Mutating a nanobody against a bacterial DinB family protein

The starting design is a nanobody that sits against strands of its target, a bacterial DinB family protein, holding on with both its framework and its CDR3 loop. Nothing here is measured in a lab: the structures and the effect of every mutation are computed predictions.

The target sequence is: MNDRELFARFWQDEAPRFRRVLEALPEDQLDFRPHERSRSARELAWTIADVTSLLAKFLGTGEAHWELHAPPASLEGIVSAYERASQAVAQELAKADDGRWDGWTGRLLAQGELVWEAPFREMAWGYLFDLIHHRGQLSVYIRPMGGRVPAIYGPSGDFPTA

The starting nanobody, numbered sequentially rather than by an antibody scheme, is: DVQLVESGGGLVQAGGSLRLSCAASGFTISSSSTYWGRQAPGKGREWVSGIAPGTNSPAYASSVKGRFTISRDNAKNTLYLQMNNLKPEDTALYYCVKVDLPKSFFVDIEEVKHYWGQGTQVTVSS

Modelled complex:
């Protein structure tokens, strides 16, 4: 199994886990912040959906353009955006080839300026690591929000037999 | 003291050519992420072309691919942009940029630092 195939396998395994954490958020608590200097649950959940969309665009062309958008007001809006982005990632992975994966340089632009540049395969893994990092951050919000932390890689305190 | 000085802009008719230069000082251009950007009047900044450090693999925005050629002269510490078959929509202030990119797999946009030149005006008449 080469690196592209390994990445695609991990994405297939991880994609429903991002959705599971997003769906576990209590809707009436989306403006919760654990600290005044922390992002809200809404903002952090939106980051997961938005970065997944950037990953899809990156996989398709080697470039992504990060634009500042206000988060959707509803959890449904955020989950729908994630699901569309996740499906787009899967579609781009099905079309990807080893020539692109091993030979291209990837780029991330924000407001027309270069903010990240690396070998394509390294950027792909970087997106996944960033998403998993943010998912971990968001999981910590769930109990203070009055929700139940889902089982991700095994049981949680809220789902001990999962 | 990072400095970037662009030159070679001017007025040219559609279909014409110009060659832009960016003289760099205070850093080694071949070991840095450098690129050409442009900004048309009333529009946002646009990345045009760059060469990643340690490679000779140039990259281009889709709007200029096939018409523009980026190159680097390491002995002169200078970045070039050869612009052929110019179109009125290429009219912009062209600037070169040095960018300090993070070395990790994570992107922290607030940790990214950009150094800009003052730019050189390119005006393409129809």
């Amino acid at each position: 199994m080469n690196d592209r195939e390994l990445f695609a396998r991990f994405w297939q395994d991880e994609a429903p886990r991002f959705r599971r954490v997003l769906e576990a958020l209590p809707e009436d608590q989306l403006d919760f912040r654990p600290h005044e200097r922390s992002r809200s649950a809404r903002e952090l959940a939106w980051t997961i959906a938005d970065v997944t969309s950037l990953l899809a665009k990156f996989l398709g062309t080697g470039e992504a353009h990060w634009e500042l958008h206000a988060p959707p007001a509803s959890l449904e809006g955020i989950v729908s955006a994630y699901e569309r982005a996740s499906q787009a990632v899967a579609q781009e992975l099905a079309k990807a080839d080893d020539g692109r994966w091993d030979g291209w340089t990837g780029r991330l632009l924000a407001q027309g300026e270069l903010v990240w540049e690396a070998p394509f395969r390294e950027m792909a893994w970087g997106y996944l690591f960033d998403l998993i990092h943010h998912r971990g951050q968001l999981s910590v919000y769930i109990r203070p929000m009055g929700g139940r932390v889902p089982a991700i890689y095994g049981p949680s305190g809220d789902f001990p037999t999962a | 003291d990072v400095q970037l000085v662009e030159s070679g802009g001017g007025l040219v008719q559609a279909g014409g050519s110009l060659r832009l230069s960016c003289a760099a000082s205070g850093f080694t251009i071949s070991s840095s992420s450098t690129y050409w950007g442009r900004q048309a009047p009333g529009k946002g900044r646009e990345w045009v072309s760059g060469i990643a450090p340690g490679t000779n693999s140039p990259a281009y925005a889709s709007s200029v691919k096939g018409r523009f050629t980026i190159s680097r002269d390491n002995a002169k510490n200078t970045l070039y942009l050869q612009m052929n078959n110019l179109k009125p929509e290429d009219t912009a202030l062209y600037y070169c940029v040095k960018v300090d990119l993070p070395k990790s797999f994570f992107v922290d946009i607030e940790e990214v630092k950009h150094y800009w030149g003052q730019g050189t005006q390119v005006t393409v008449s129809s």

In the binder's framework, Arg45 forms a salt bridge with target Glu113, while Trp47 rests on target Arg107 and Leu109 and makes a backbone hydrogen bond with Gly112. Tyr35 in CDR1 lies against target Leu114. In CDR3, Leu101 covers target Val115, Trp116 and Glu117, and Phe105 and Phe106 reach target Phe129. Each candidate is compared with the baseline, the best design so far.

What happens when binder Leu101 is mutated to Tyr? Predicted binding is much weaker, and the baseline stays. The leucine lies along target Val115, Trp116 and Glu117, whereas the tyrosine candidate cannot be placed reliably. A longer, rigid ring may not fit against this strand.

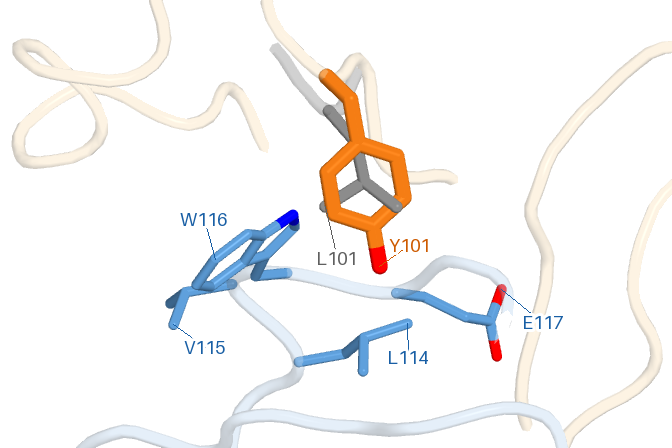
Leu101 to Tyr, overlaid on the earlier pose, with the old side chain in gray, the new one in orange and target Leu114 through Glu117 in blue. Only one of the repeated predictions is pictured each time, with dashes for its possible hydrogen bonds; the text counts only contacts that most of the models share.

How does Ser33 to Gly, in CDR1, fare? The modelled interface deteriorates sharply. The serine only grazes target Glu117, yet with glycine no dependable pose emerges. So light a contact hardly explains this, though added backbone flexibility might.

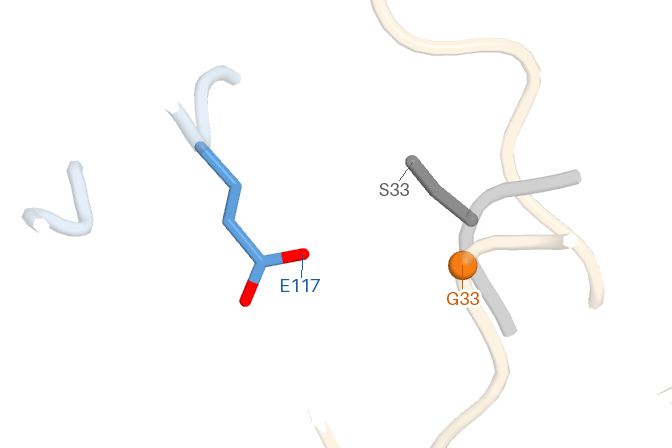
Ser33 to Gly beside target Glu117.

What does Ser104 to Tyr do in CDR3? Predicted binding is stronger, and this candidate becomes the baseline. The serine brushes target Trp116, and the tyrosine has no lasting contact at all. Elsewhere, binder Tyr95 gains a hydrogen bond to target Glu113, and binder Leu101 now also meets target Leu114. The benefit therefore seems indirect, perhaps through how the loop settles.

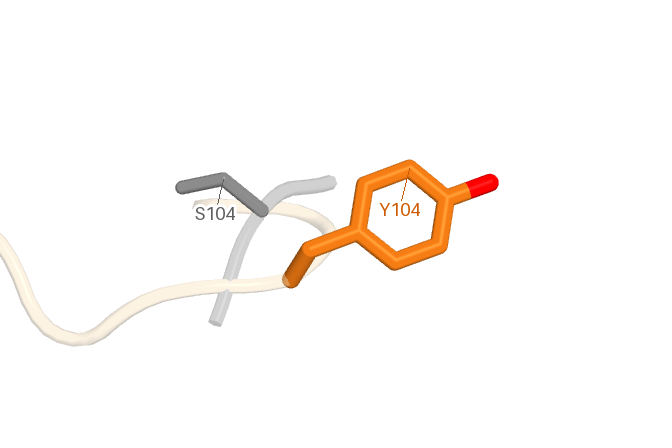
Ser104 to Tyr, with no target residue near enough to draw.

What follows from mutating binder Tyr35 to His? The modelled interface deteriorates greatly. In the baseline, the tyrosine lies against target Leu114 and hydrogen bonds to both that residue's backbone and target Glu113. Histidine keeps only the packing, probably because it is too short for those bonds. Binder Ser33 gains a hydrogen bond to target Glu117, but the new Tyr95 and Leu101 contacts disappear.

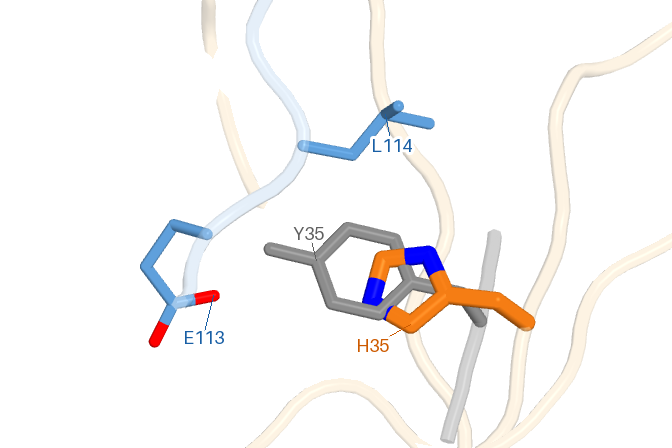
Tyr35 to His beside target Glu113 and Leu114.

And what about Tyr35 to Leu? Predicted binding is far weaker, with no trustworthy pose. Leucine could in principle nestle against target Leu114, but its side chain cannot supply the tyrosine's hydrogen bonds.

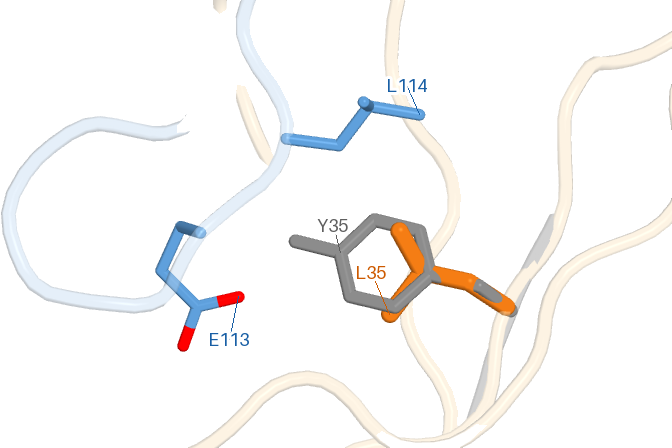
Tyr35 to Leu, overlaid on the earlier pose, with target Glu113 and Leu114.

What is the effect of Ala52 to Leu in CDR2? The modelled interface deteriorates, so alanine stays. Where alanine skims target Glu117, leucine presses against it. More contact need not help: a greasy group may screen the carboxylate from water without offering it a polar partner.

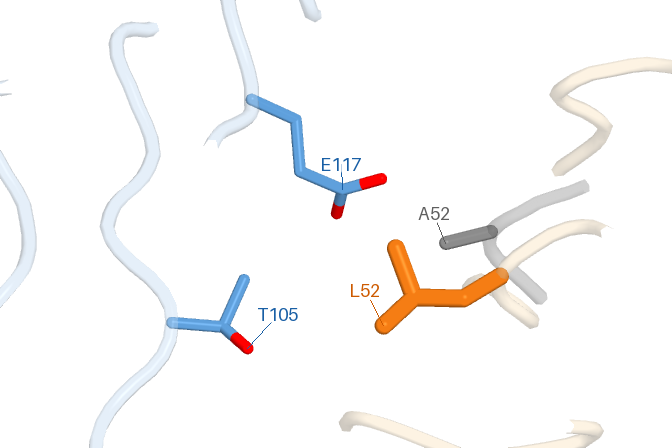
Ala52 to Leu beside target Thr105 and Glu117.

Does Ser31 to Asp, in CDR1, make a difference? Predicted binding is essentially unchanged, and the baseline stands. Neither side chain stays in touch with the target, so the added charge presumably faces solvent.

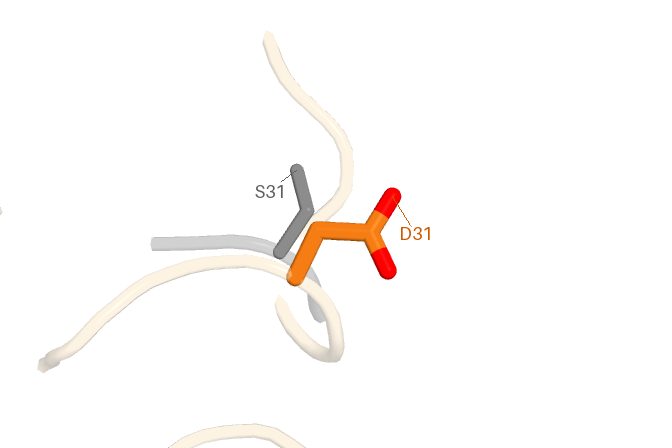
Ser31 to Asp, with no target residue within drawing range.

What comes of Asp108 to Lys in CDR3? Predicted binding becomes much weaker. The aspartate has no persistent target contact, yet the lysine candidate finds no reliable pose. Reversing the charge could disturb the loop or repel nearby target Arg39, but the contacts do not settle this.

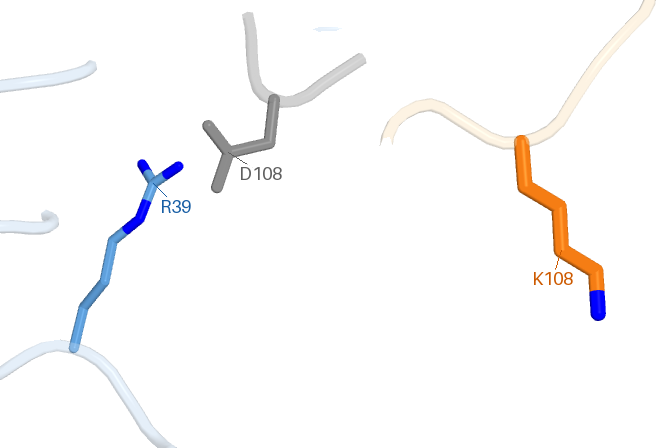
Asp108 to Lys, overlaid on the earlier pose, near target Arg39.

How does the binder respond to Tyr35 to Ile? The modelled interface deteriorates severely, leaving the pose uncertain. Like leucine, isoleucine is hydrophobic but lacks the reach and the hydroxyl that likely let tyrosine bond to target Glu113 and Leu114.

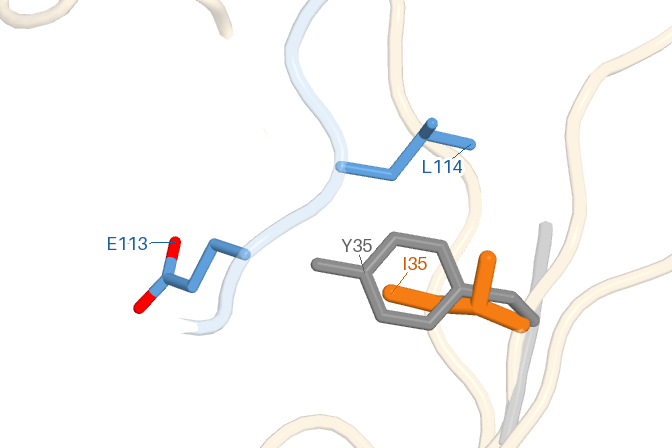
Tyr35 to Ile next to target Glu113 and Leu114.

What happens with Phe106 to Pro in CDR3? The modelled interface improves, and proline joins Tyr104 in the baseline. The phenylalanine was resting on target Leu108, Trp116 and Asp130. Proline keeps the first two and trades Asp130 for Val115, an apolar neighbour better suited to its ring. Binder Lys103 also gains a backbone hydrogen bond to target Trp116, and binder Phe105 reaches target Val51. Proline may stiffen the loop in a shape that fits.

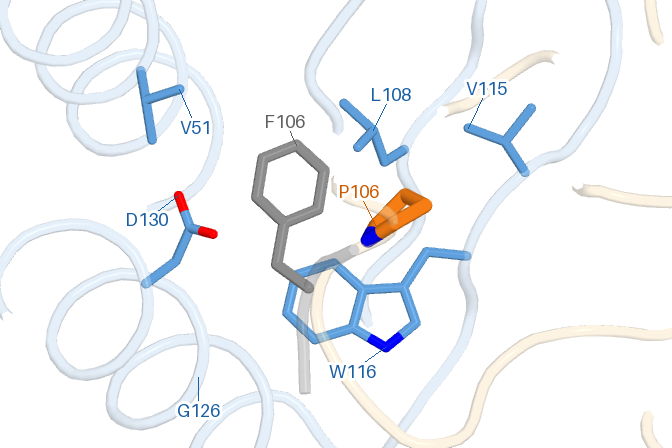
Phe106 to Pro among target Val51, Leu108, Val115, Trp116, Gly126 and Asp130.

What does Ser57 to Asn do in CDR2? Predicted binding stays about the same, and serine is kept. Both residues are small and polar, and neither engages the target consistently.

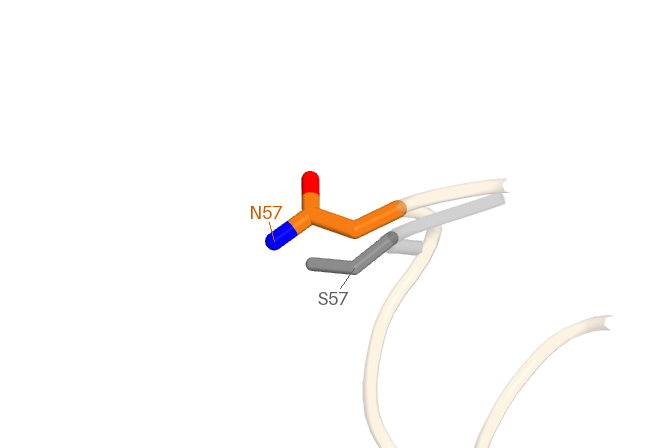
Ser57 to Asn, with no target residue close enough to show.

Where does Tyr35 to Glu lead? Predicted binding is far weaker, and no convincing pose remains. The mutation removes the ring that lies on target Leu114 and replaces a hydrogen bond donor with a negative charge, which target Glu113 would probably repel.

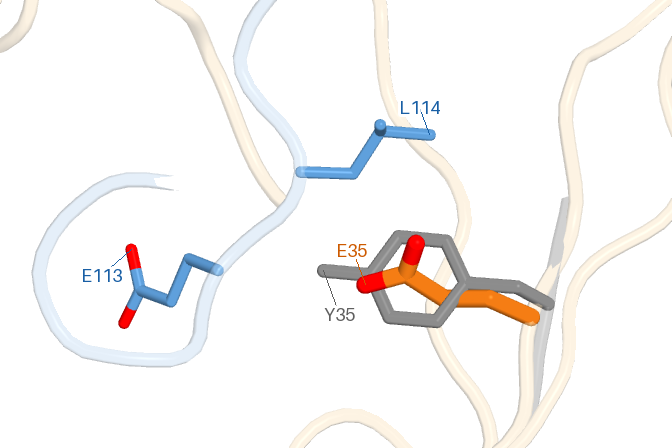
Tyr35 to Glu alongside target Glu113 and Leu114.

What is the result of Val107 to Asn in CDR3? Predicted binding is stronger, and the mutation is carried forward. Valine makes only glancing contact with target Arg39, Asp130 and His134, all polar. Asparagine is similar in size, but its amide hydrogen bonds to Asp130 and His134 on the target's helical surface. Matching the polarity of this patch is the likely gain.

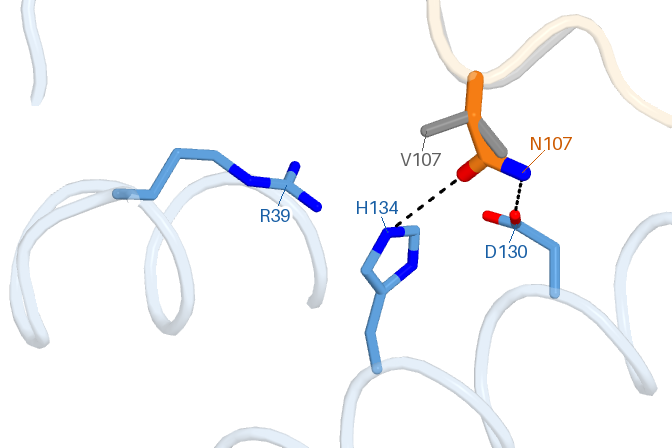
Val107 to Asn with target Arg39, Asp130 and His134.

How does Phe105 to Pro, also in CDR3, turn out? The modelled interface deteriorates, so phenylalanine stays. Its ring spans target Val51, Trp66, Leu108, Trp116, Tyr127 and Asp130. Proline keeps Trp116 and Asp130 and adds Gly126 but gives up the rest, and binder Pro106 slips off target Leu108. This largely hydrophobic pocket appears to need more bulk than proline offers.

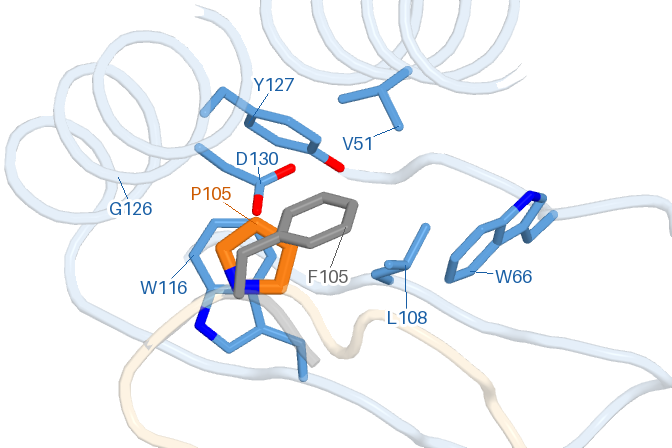
Phe105 to Pro amid target Val51, Trp66, Leu108, Trp116, Gly126, Tyr127 and Asp130.

What about Pro102 to Val in the same loop? Predicted binding is much weaker. The proline sits only lightly on target Val115 and Trp116, but with valine the binder's placement becomes unreliable. That suggests the proline matters more for shaping CDR3 than for its own contacts.

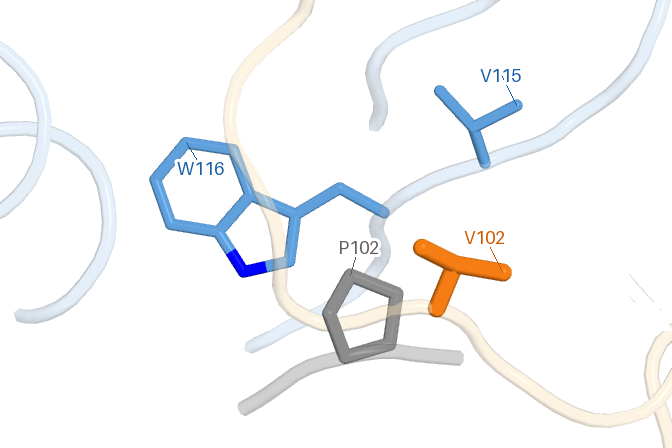
Pro102 to Val beside target Val115 and Trp116.

What does binder Tyr35 to Arg bring? The modelled interface deteriorates steeply, and the baseline holds. Arginine still lies against target Leu114 and forms a salt bridge with Glu117. However, the tyrosine's hydrogen bonds are gone, as is the backbone bond between binder Trp47 and target Gly112. Together, the substitutions here suggest that this spot needs a ring and a precisely placed hydroxyl.

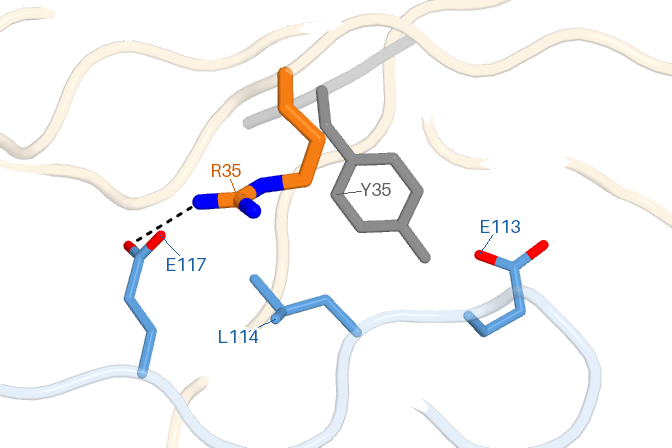
Tyr35 to Arg with target Glu113, Leu114 and Glu117.

The best design overall carries Ser104 to Tyr, Phe106 to Pro and Val107 to Asn. Its predicted binding is much stronger than that of the start, and its interface is modelled with confidence.

Its sequence is: DVQLVESGGGLVQAGGSLRLSCAASGFTISSSSTYWGRQAPGKGREWVSGIAPGTNSPAYASSVKGRFTISRDNAKNTLYLQMNNLKPEDTALYYCVKVDLPKYFPNDIEEVKHYWGQGTQVTVSS

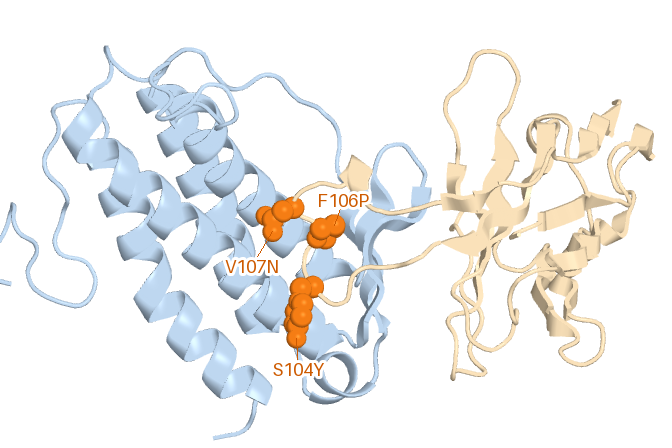
The final complex, with the target in pale blue, the binder in pale orange and the mutated side chains as orange spheres.

Against this target, the predictions favor a binder that grips the strand from Glu113 to Glu117. Binder Tyr35 supplies both packing and hydrogen bonds there, and Leu101 provides a compact hydrophobic cover. Binder Arg45, Tyr95, His114 and Trp116 gather around target Glu113, while Trp47 secures the neighbouring Gly112 loop, although these supporting positions go untested.

In CDR3, they favor a large aromatic at 105 for the hydrophobic pocket, a proline at 106 against target Leu108, Val115 and Trp116, and a small amide at 107 for target Asp130 and His134. Pro102 and Tyr104 seem to help indirectly, and positions 31 and 57 tolerate the polar swaps tried. The predictions argue against replacing binder Tyr35, putting bulkier residues at 52 or 101, or shrinking Phe105. They also disfavor glycine at 33, valine at 102 and lysine at 108, a reminder that a residue with little target contact can still matter.